Researcher: Which surface of the target, a site-specific integrase from Gammaproteobacteria, does this 66-residue minibinder cover?

The target sequence: MPRVKILETDDVQELVNQNSAPPNGKRDCCLIMSALLWGLTMSEMSLLSLEDVMGKHGVFYRIWTLPASIAYNGIARELRTEDHLLMFLEPYMDWVVKHKFQRSNLHTYRQRKPESPFFLNDSGEGYAMSPRVKGGSDYQPRSMNDKFRKMVAKTSLQGVTPTTFRDSWVKAMYEAGCGYSDLQAVSGIRSKATLSKKVKPTERDLEAVFKTVYNRVKFPKG

The starting binder: MKFKDLSDEEKLKRFKEELDSLPPDAGSKEVQESADKLDDGQDSPELEAAFRKLIYAALERRKREQ

This is the structural model for those sequences.
Amino acid sequence: MPRVKILETDDVQELVNQNSAPPNGKRDCCLIMSALLWGLTMSEMSLLSLEDVMGKHGVFYRIWTLPASIAYNGIARELRTEDHLLMFLEPYMDWVVKHKFQRSNLHTYRQRKPESPFFLNDSGEGYAMSPRVKGGSDYQPRSMNDKFRKMVAKTSLQGVTPTTFRDSWVKAMYEAGCGYSDLQAVSGIRSKATLSKKVKPTERDLEAVFKTVYNRVKFPKG
Amino acid sequence: MKFKDLSDEEKLKRFKEELDSLPPDAGSKEVQESADKLDDGQDSPELEAAFRKLIYAALERRKREQ
């Protein structure tokens, strides 16, 4: 049974380093870090609009709502944009402006169309949702999945798939001290059983914990 | 007078006054939603940049006081 791969900080740094080269490195690094810091699924990444994350005056919301209409489970959830994600979002906006994508006649939204897909491909369009089977009505984020697979392929990482990014965010949030109730709210995962499986301590995690308990007590020398 | 008819200096003053009028415990969401109401979308890029600076200042001030 394959293990769920989890990205550690050094893995994320390799992803960023290997995808940072011009002309599109700013966009690529933004894709990587947005998935890992907002905890978005690939479908949610594909469907996100500029106005979902940015106010009229061009300031990224610090607290924003992922709309129910694009949420993977149909339920809106509140997410946060912290300064260390802004360090990737702002260069991405420079990339959008440099390429003249999604321009608007108005000065709001940094002269961009508020309804624009937030994440843009090399042509300045959104990453398309595609039928799962030819002619079917079930859609999947094929273009975004392919983009993430290409970015992973530039690294030495093994066993990393597009779903690894959100799974890594869930576990990182838990390890940083996010309680189950809060994690359910920001992830949209309602099943405690499902959440427990995603954040279950590994054998290595348990070994580390057991090693610290009362480990300063020594056998008397005499 | 309507907001759109104000000079740029008066627009900035009114914008700052609106942000300052919010309760001291207003969160970042309330600050940005209030700012979003004060716009007809026809202001210059320079004025929009100035509005952004006022919003960032208001958010930073309230973060410090929280």
């Amino acid at each position: 049974m394959p293990r769920v791969k989890i990205l550690e900080t050094d893995d994320v740094q390799e992803l960023v380093n290997q995808n940072s080269a011009p002309p599109n490195g700013k966009r690529d690094c933004c894709l990587i870090m947005s998935a890992l810091l907002w905890g978005l699924t690939m479908s949610e990444m594909s469907l996100l609009s500029l106005e979902d994350v940015m106010g009229k005056h061009g300031v990224f919301y610090r607290i924003w709502t992922l709309p129910a209409s694009i949420a993977y489970n149909g339920i809106a959830r509140e997410l946060r944009t912290e300064d260390h994600l802004l360090m990737f979002l702002e260069p991405y906006m420079d990339w959008v402006v440099k390429h003249k994508f999604q321009r608007s006649n108005l000065h709001t939204y940094r002269q961009r169309k508020p309804e624009s897909p937030f994440f843009l491909n090399d042509s300045g369009e959104g990453y398309a949702m595609s039928p799962r089977v030819k002619g079917g009505s079930d859609y999947q984020p094929r273009s975004m999945n392919d983009k993430f697979r290409k970015m992973v392929a530039k690294t030495s990482l093994q066993g990393v798939t597009p779903t690894t990014f959100r799974d890594s965010w869930v576990k990182a949030m838990y390890e940083a001290g996010c309680g189950y109730s809060d994690l359910q709210a920001v992830s949209g995962i309602r099943s405690k059983a499902t959440l427990s499986k995603k954040v279950k301590p590994t054998e290595r995690d348990l070994e580390a914990v057991f090693k610290t308990v009362y480990n300063r007590v020594k056998f008397p020398k005499g | 007078m309507k907001f759109k008819d104000l000079s740029d200096e008066e627009k900035l003053k009114r914008f700052k006054e609106e942000l300052d009028s919010l309760p001291p415990d207003a969160g970042s969401k309330e600050v940005q939603e209030s700012a979003d109401k004060l716009d007809d979308g026809q202001d210059s890029p320079e004025l929009e940049a100035a509005f952004r600076k006022l919003i960032y200042a208001a958010l930073e001030r309230r973060k410090r006081e929280q």

Modeller: Mainly the target's Gly55–Arg62 loop and a second loop around His107. All structures and outcomes here are computer predictions, not measurements. Each variant is compared with the template, the best binder so far.

Researcher: What does Asp43→Asn do in the binder's loop?

Modeller: Predicted binding is improved, and this becomes the template. Asp43 makes a backbone hydrogen bond with target His107. Neutral Asn43 packs against that histidine instead, while binder Asp39 and Gly41 gain hydrogen bonds to it. Removing a charge may help this acidic loop settle.

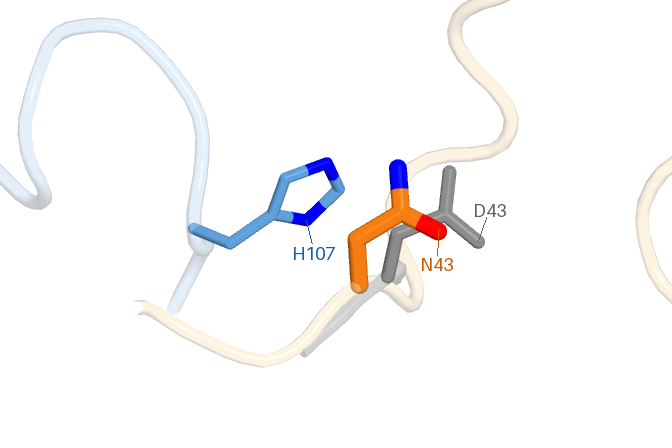
Asp43→Asn beside target His107, with the old side chain gray, the new one orange and target residues blue. Throughout, dashed lines are the polar contacts of just the one model drawn; the text follows the consensus of the predictions, so the two can differ.

Researcher: And Glu48→Arg, in the third helix?

Modeller: Computed binding goes down sharply. Glu48 hydrogen-bonds to target His57 and packs against His107; with arginine, no reliable complex emerges. A long, positive side chain probably suits these histidines poorly.

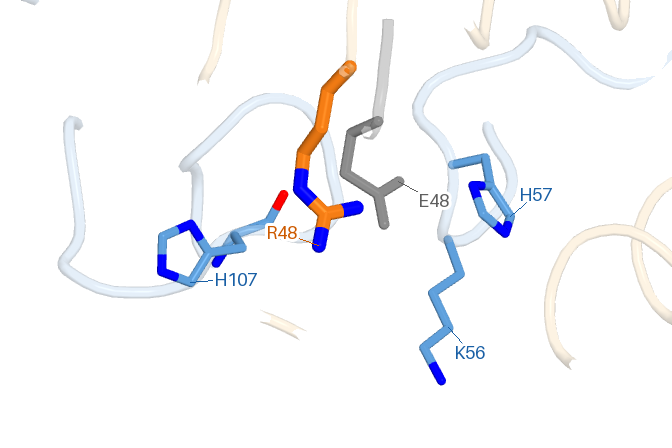
Glu48→Arg with target Lys56, His57 and His107.

Researcher: What about Glu48→Tyr?

Modeller: It ranks lower. The ring lies against target His57, His107 and Thr108, but Glu48's hydrogen bond is gone, as are those from binder Asp39 and Gly41 to His107. Extra packing apparently cannot replace them.

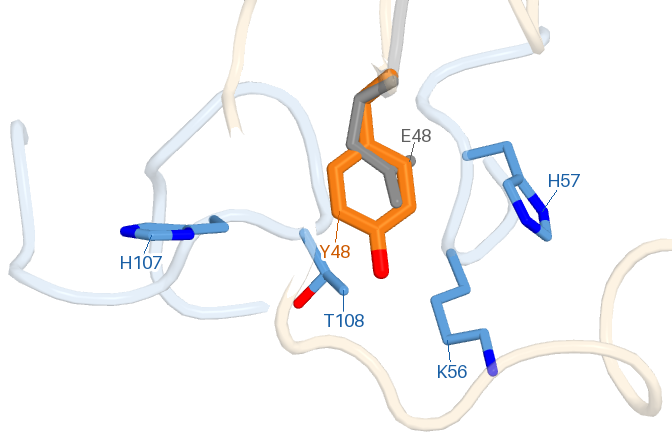
Glu48→Tyr with target His57, His107 and Thr108.

Researcher: Take Ser21→Lys, Asn43→Asp, Lys53→Ala and Ile55→Leu together.

Modeller: The predicted effect is negative. Positions 21 and 53 make no lasting target contact. With Asp43 back, the hydrogen bonds from binder Asp39 and Gly41 to target His107 disappear. Leu55 keeps isoleucine's contact with target Val59 but loses His57. Either change could contribute.

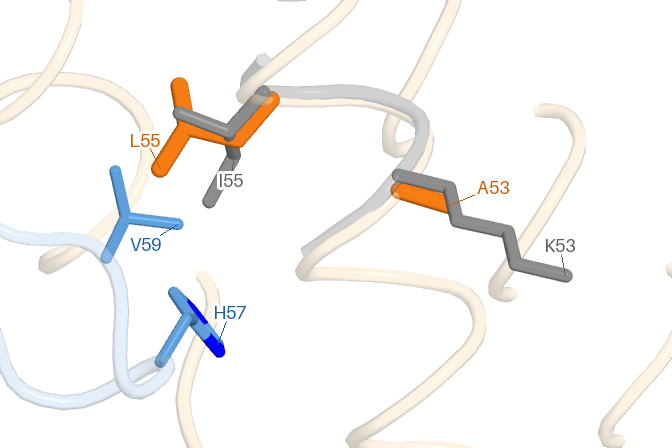
Ile55→Leu and Lys53→Ala with target His57 and Val59.

Researcher: How does Asp36→Val fare, in the second helix?

Modeller: It is expected to reduce affinity. Asp36 hydrogen-bonds to the backbone of target Lys56, whereas valine's nonpolar side chain can only rest against that residue. Binder Ala35 also loses its backbone hydrogen bond with target His57.

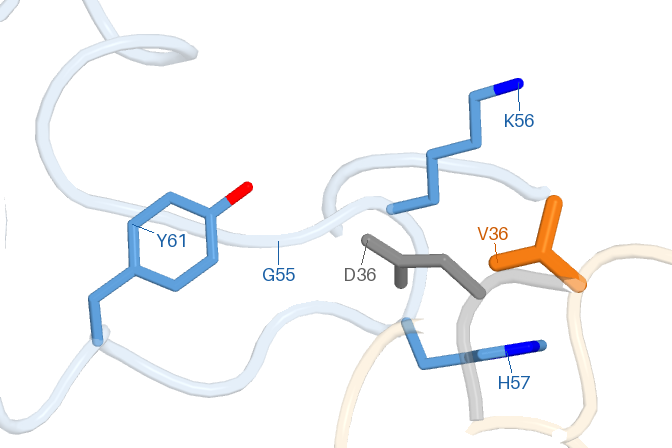
Asp36→Val with target Lys56, His57 and Tyr61.

Researcher: And Lys29→Pro with Ala35→Leu, in that same helix?

Modeller: This variant ranks far lower. Lys29 forms a salt bridge with target Glu78 and touches Ile63; proline loses both and meets Tyr61. Leu35 only grazes target His57, without alanine's backbone hydrogen bond. The lost charge and added bulk are both plausible causes.

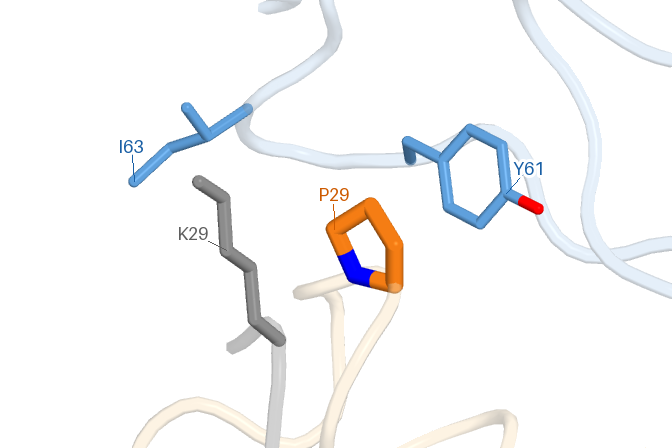
Lys29→Pro with target Tyr61 and Ile63, the old binder overlaid on the new pose.

Researcher: What of Ser28→Asp, Lys29→Ala, Gln32→Asn and Ala35→Trp?

Modeller: Predicted binding is reduced. Position 28 still meets target Arg62, but Ala29 loses the Glu78 salt bridge, and the shorter Asn32 misses glutamine's hydrogen bond to the Arg62 backbone. Trp35 contacts target His57 while binder Phe15 and Phe51 lose it, suggesting crowding. No single substitution is isolated.

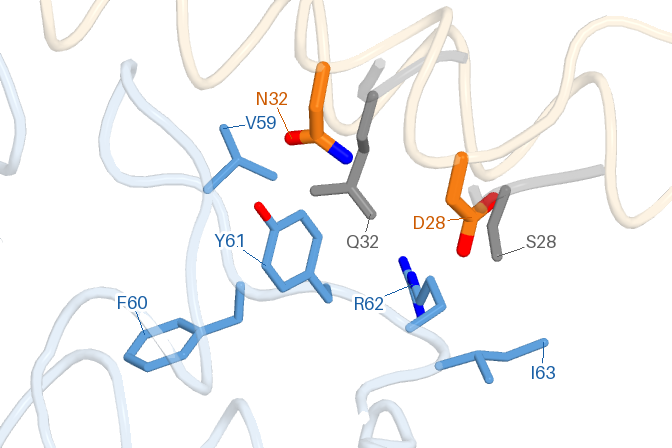
Gln32→Asn and Ser28→Asp with target Tyr61, Arg62 and Ile63.

Researcher: Suppose two aspartates lengthen, Asp36→Glu and Asp39→Glu.

Modeller: Computed binding goes down. Glu36 loses aspartate's hydrogen bond to the target's Lys56 backbone, and position 39 switches its hydrogen bond from target His107 to His57. Charge is preserved, so reach seems to matter.

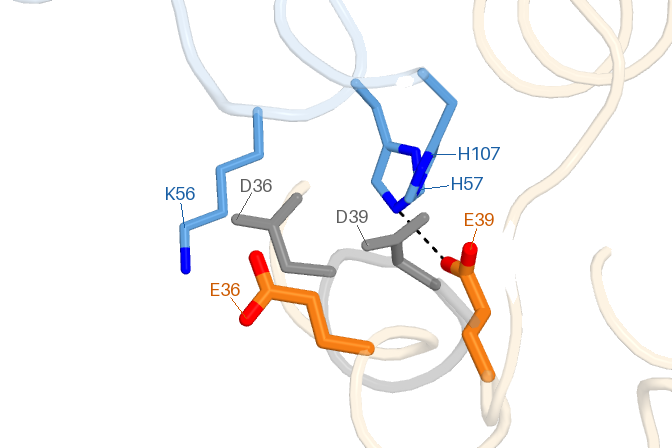
Asp39→Glu and Asp36→Glu with target Lys56, His57 and His107, the old binder overlaid on the new pose.

Researcher: What happens with Glu48→Gln?

Modeller: The variant ranks lower. Though similar in size, neutral glutamine loses the hydrogen bond to target His57 and only brushes the site. Binder Asp36 and Asp39 bond to His57 instead, and Asp39 lets go of target His107.

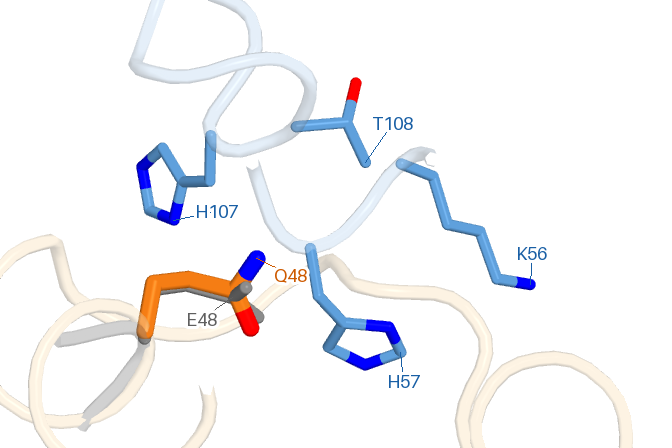
Glu48→Gln with target Lys56, His57 and His107.

Researcher: And Leu38→Gln, in the binder's loop?

Modeller: The predicted effect is strongly negative. Leu38 has only marginal contact with target His57, yet glutamine leaves no dependable binding pose. The contacts don't explain this; perhaps leucine supports the binder's own fold.

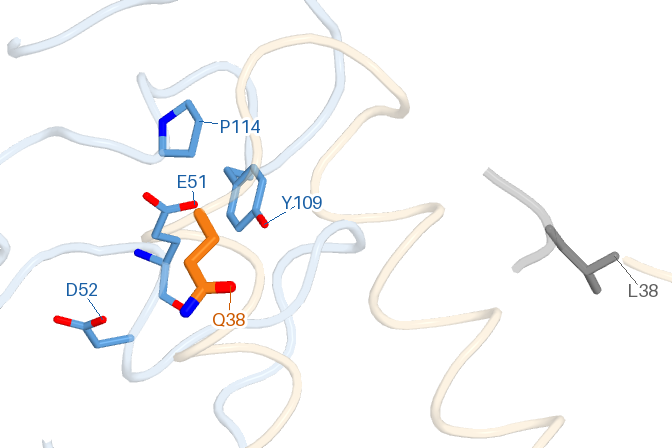
Leu38→Gln overlaid on the earlier design's pose, with target Glu51, Asp52, Tyr109 and Pro114.

Researcher: How about Lys29→Gln, Ala35→Phe, Gln42→Asp and Ala58→Tyr?

Modeller: Predicted binding is greatly reduced, and the complex cannot be placed with confidence. In the template, Lys29 pairs with target Glu78, Ala35 and Gln42 make backbone hydrogen bonds with target His57 and His107 respectively, and Ala58 has no stable contact. Blame cannot be assigned, though bulk at 35 again accompanies a drop.

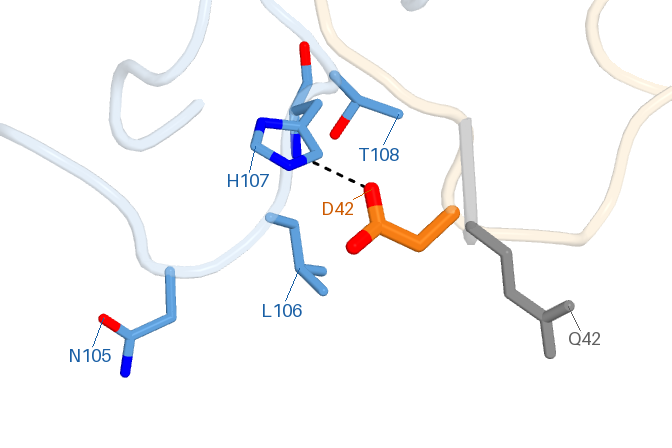
Gln42→Asp with target Leu106, His107 and Thr108.

Researcher: What about Asp39→Pro with Glu48→Gln?

Modeller: This is expected to enhance affinity, and it becomes the template. Pro39 gives up aspartate's hydrogen bond to target His107 and only skims Lys56 and His57. However, Gln48 now hydrogen-bonds to His57, and binder Gln32 and Asp36 gain hydrogen bonds to the target's Ile63 backbone and Tyr61, respectively. Since Glu48→Gln alone ranks lower, proline makes the difference, possibly by stiffening the loop.

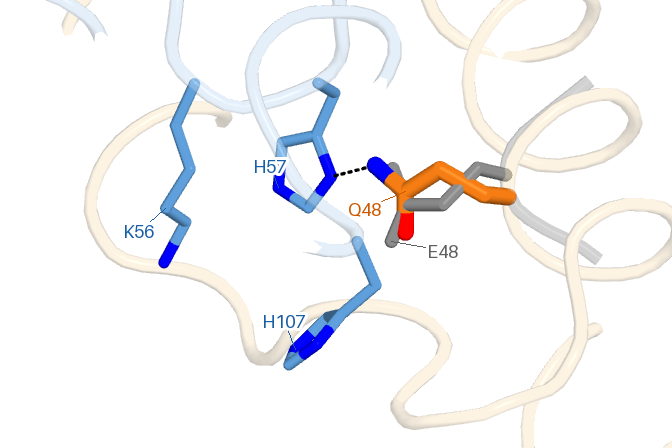
Glu48→Gln with target Lys56, His57 and His107.

Researcher: Consider Asp40→Glu, Gln42→Asn, Arg52→Lys and Lys63→Leu.

Modeller: Computed binding falls steeply. Glu40 adds a salt bridge with target Lys56, but Leu63 loses lysine's with target Asp83. Asn42 loses the backbone hydrogen bond with target His107, and Lys52, unlike arginine, misses target His57. Binder Gln48's bond to His57 also goes. Together, the losses seem to outweigh the new ion pair.

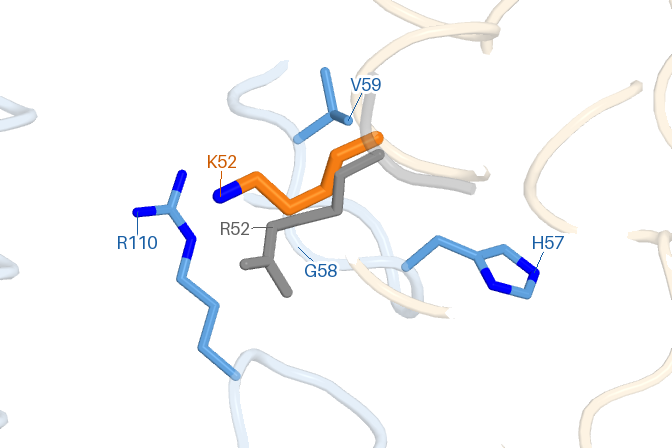
Arg52→Lys with target His57, Gly58, Val59 and Arg110.

Researcher: And Gln32→Met with Pro39→Leu?

Modeller: The pair ranks much lower, with no trustworthy pose. Methionine lacks the amide through which Gln32 bonds to the target's backbone at Arg62 and Ile63, and leucine lacks proline's rigidity. Either could be responsible.

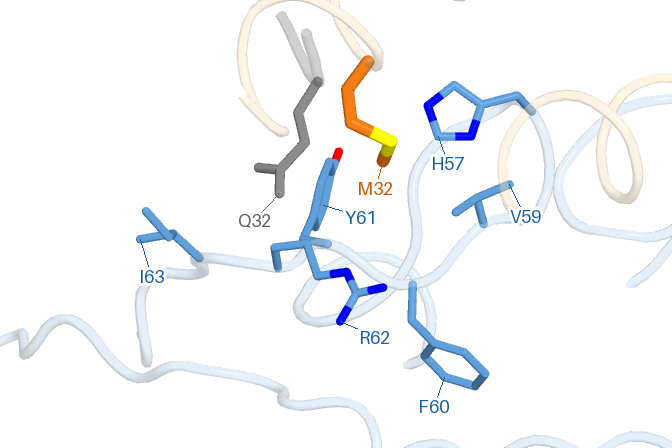
Gln32→Met with target Tyr61, Arg62 and Ile63.

Researcher: What does Ile55→Leu do alone, in the third helix?

Modeller: Its predicted effect is negative. Again, leucine keeps target Val59 but loses His57. Both side chains are hydrophobic and equal in size, so isoleucine's branching near the backbone probably fits better.

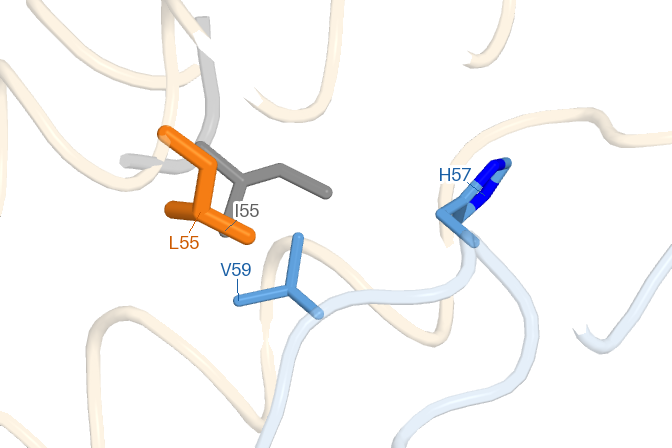
Ile55→Leu with target His57 and Val59.

Researcher: What about Gln42→Asp, Ser44→Pro, Gln48→Glu and Lys53→Ala?

Modeller: Predicted binding is improved, and all four are kept. Where Gln42 makes a backbone hydrogen bond with target His107, Asp42 bonds to both its backbone and side chain and packs against Leu106. Glu48 retains the bond to target His57 and regains contact with His107. Pro44 lightly touches His107, unlike serine, and position 53 stays off the interface. The histidine contacts plausibly help, but the credit cannot be divided.

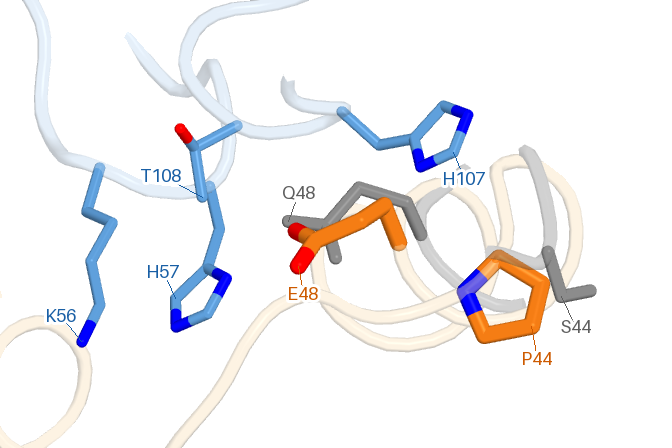
Gln48→Glu and Ser44→Pro with target Lys56, His57 and His107.

Researcher: Which design is best overall?

Modeller: That last variant, which ranks far higher than the start and has a confidently predicted interface. It carries Asp39→Pro, Gln42→Asp, Asp43→Asn, Ser44→Pro and Lys53→Ala, with Glu48 restored.

Its sequence: MKFKDLSDEEKLKRFKEELDSLPPDAGSKEVQESADKLPDGDNPPELEAAFRALIYAALERRKREQ

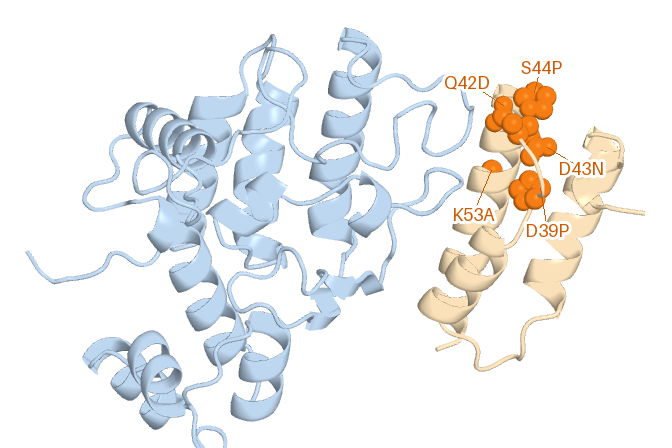
The final complex, target pale blue and binder pale orange, with side chains that differ from the start as orange spheres.

Researcher: So what does this target want from a binder?

Modeller: The predictions favor enclosing target His57 with binder Phe15, Phe51, Ile55 and a small Ala35, plus a hydrogen bond from Glu48; glutamine serves there only alongside Pro39. Target His107 suits a loop with Asp42 and neutral Asn43, preceded by Leu38 and Pro39. The target's exposed backbone suits polar side chains of the right length, Gln32 and Asp36, while binder Lys29 and Lys63 pair with target Glu78 and Asp83.

They disfavor arginine or tyrosine at binder position 48, valine at 36, glutamine at 38 and leucine at 55. Bulk at 35 and removing either lysine also look unfavorable, though that evidence comes only from combined substitutions.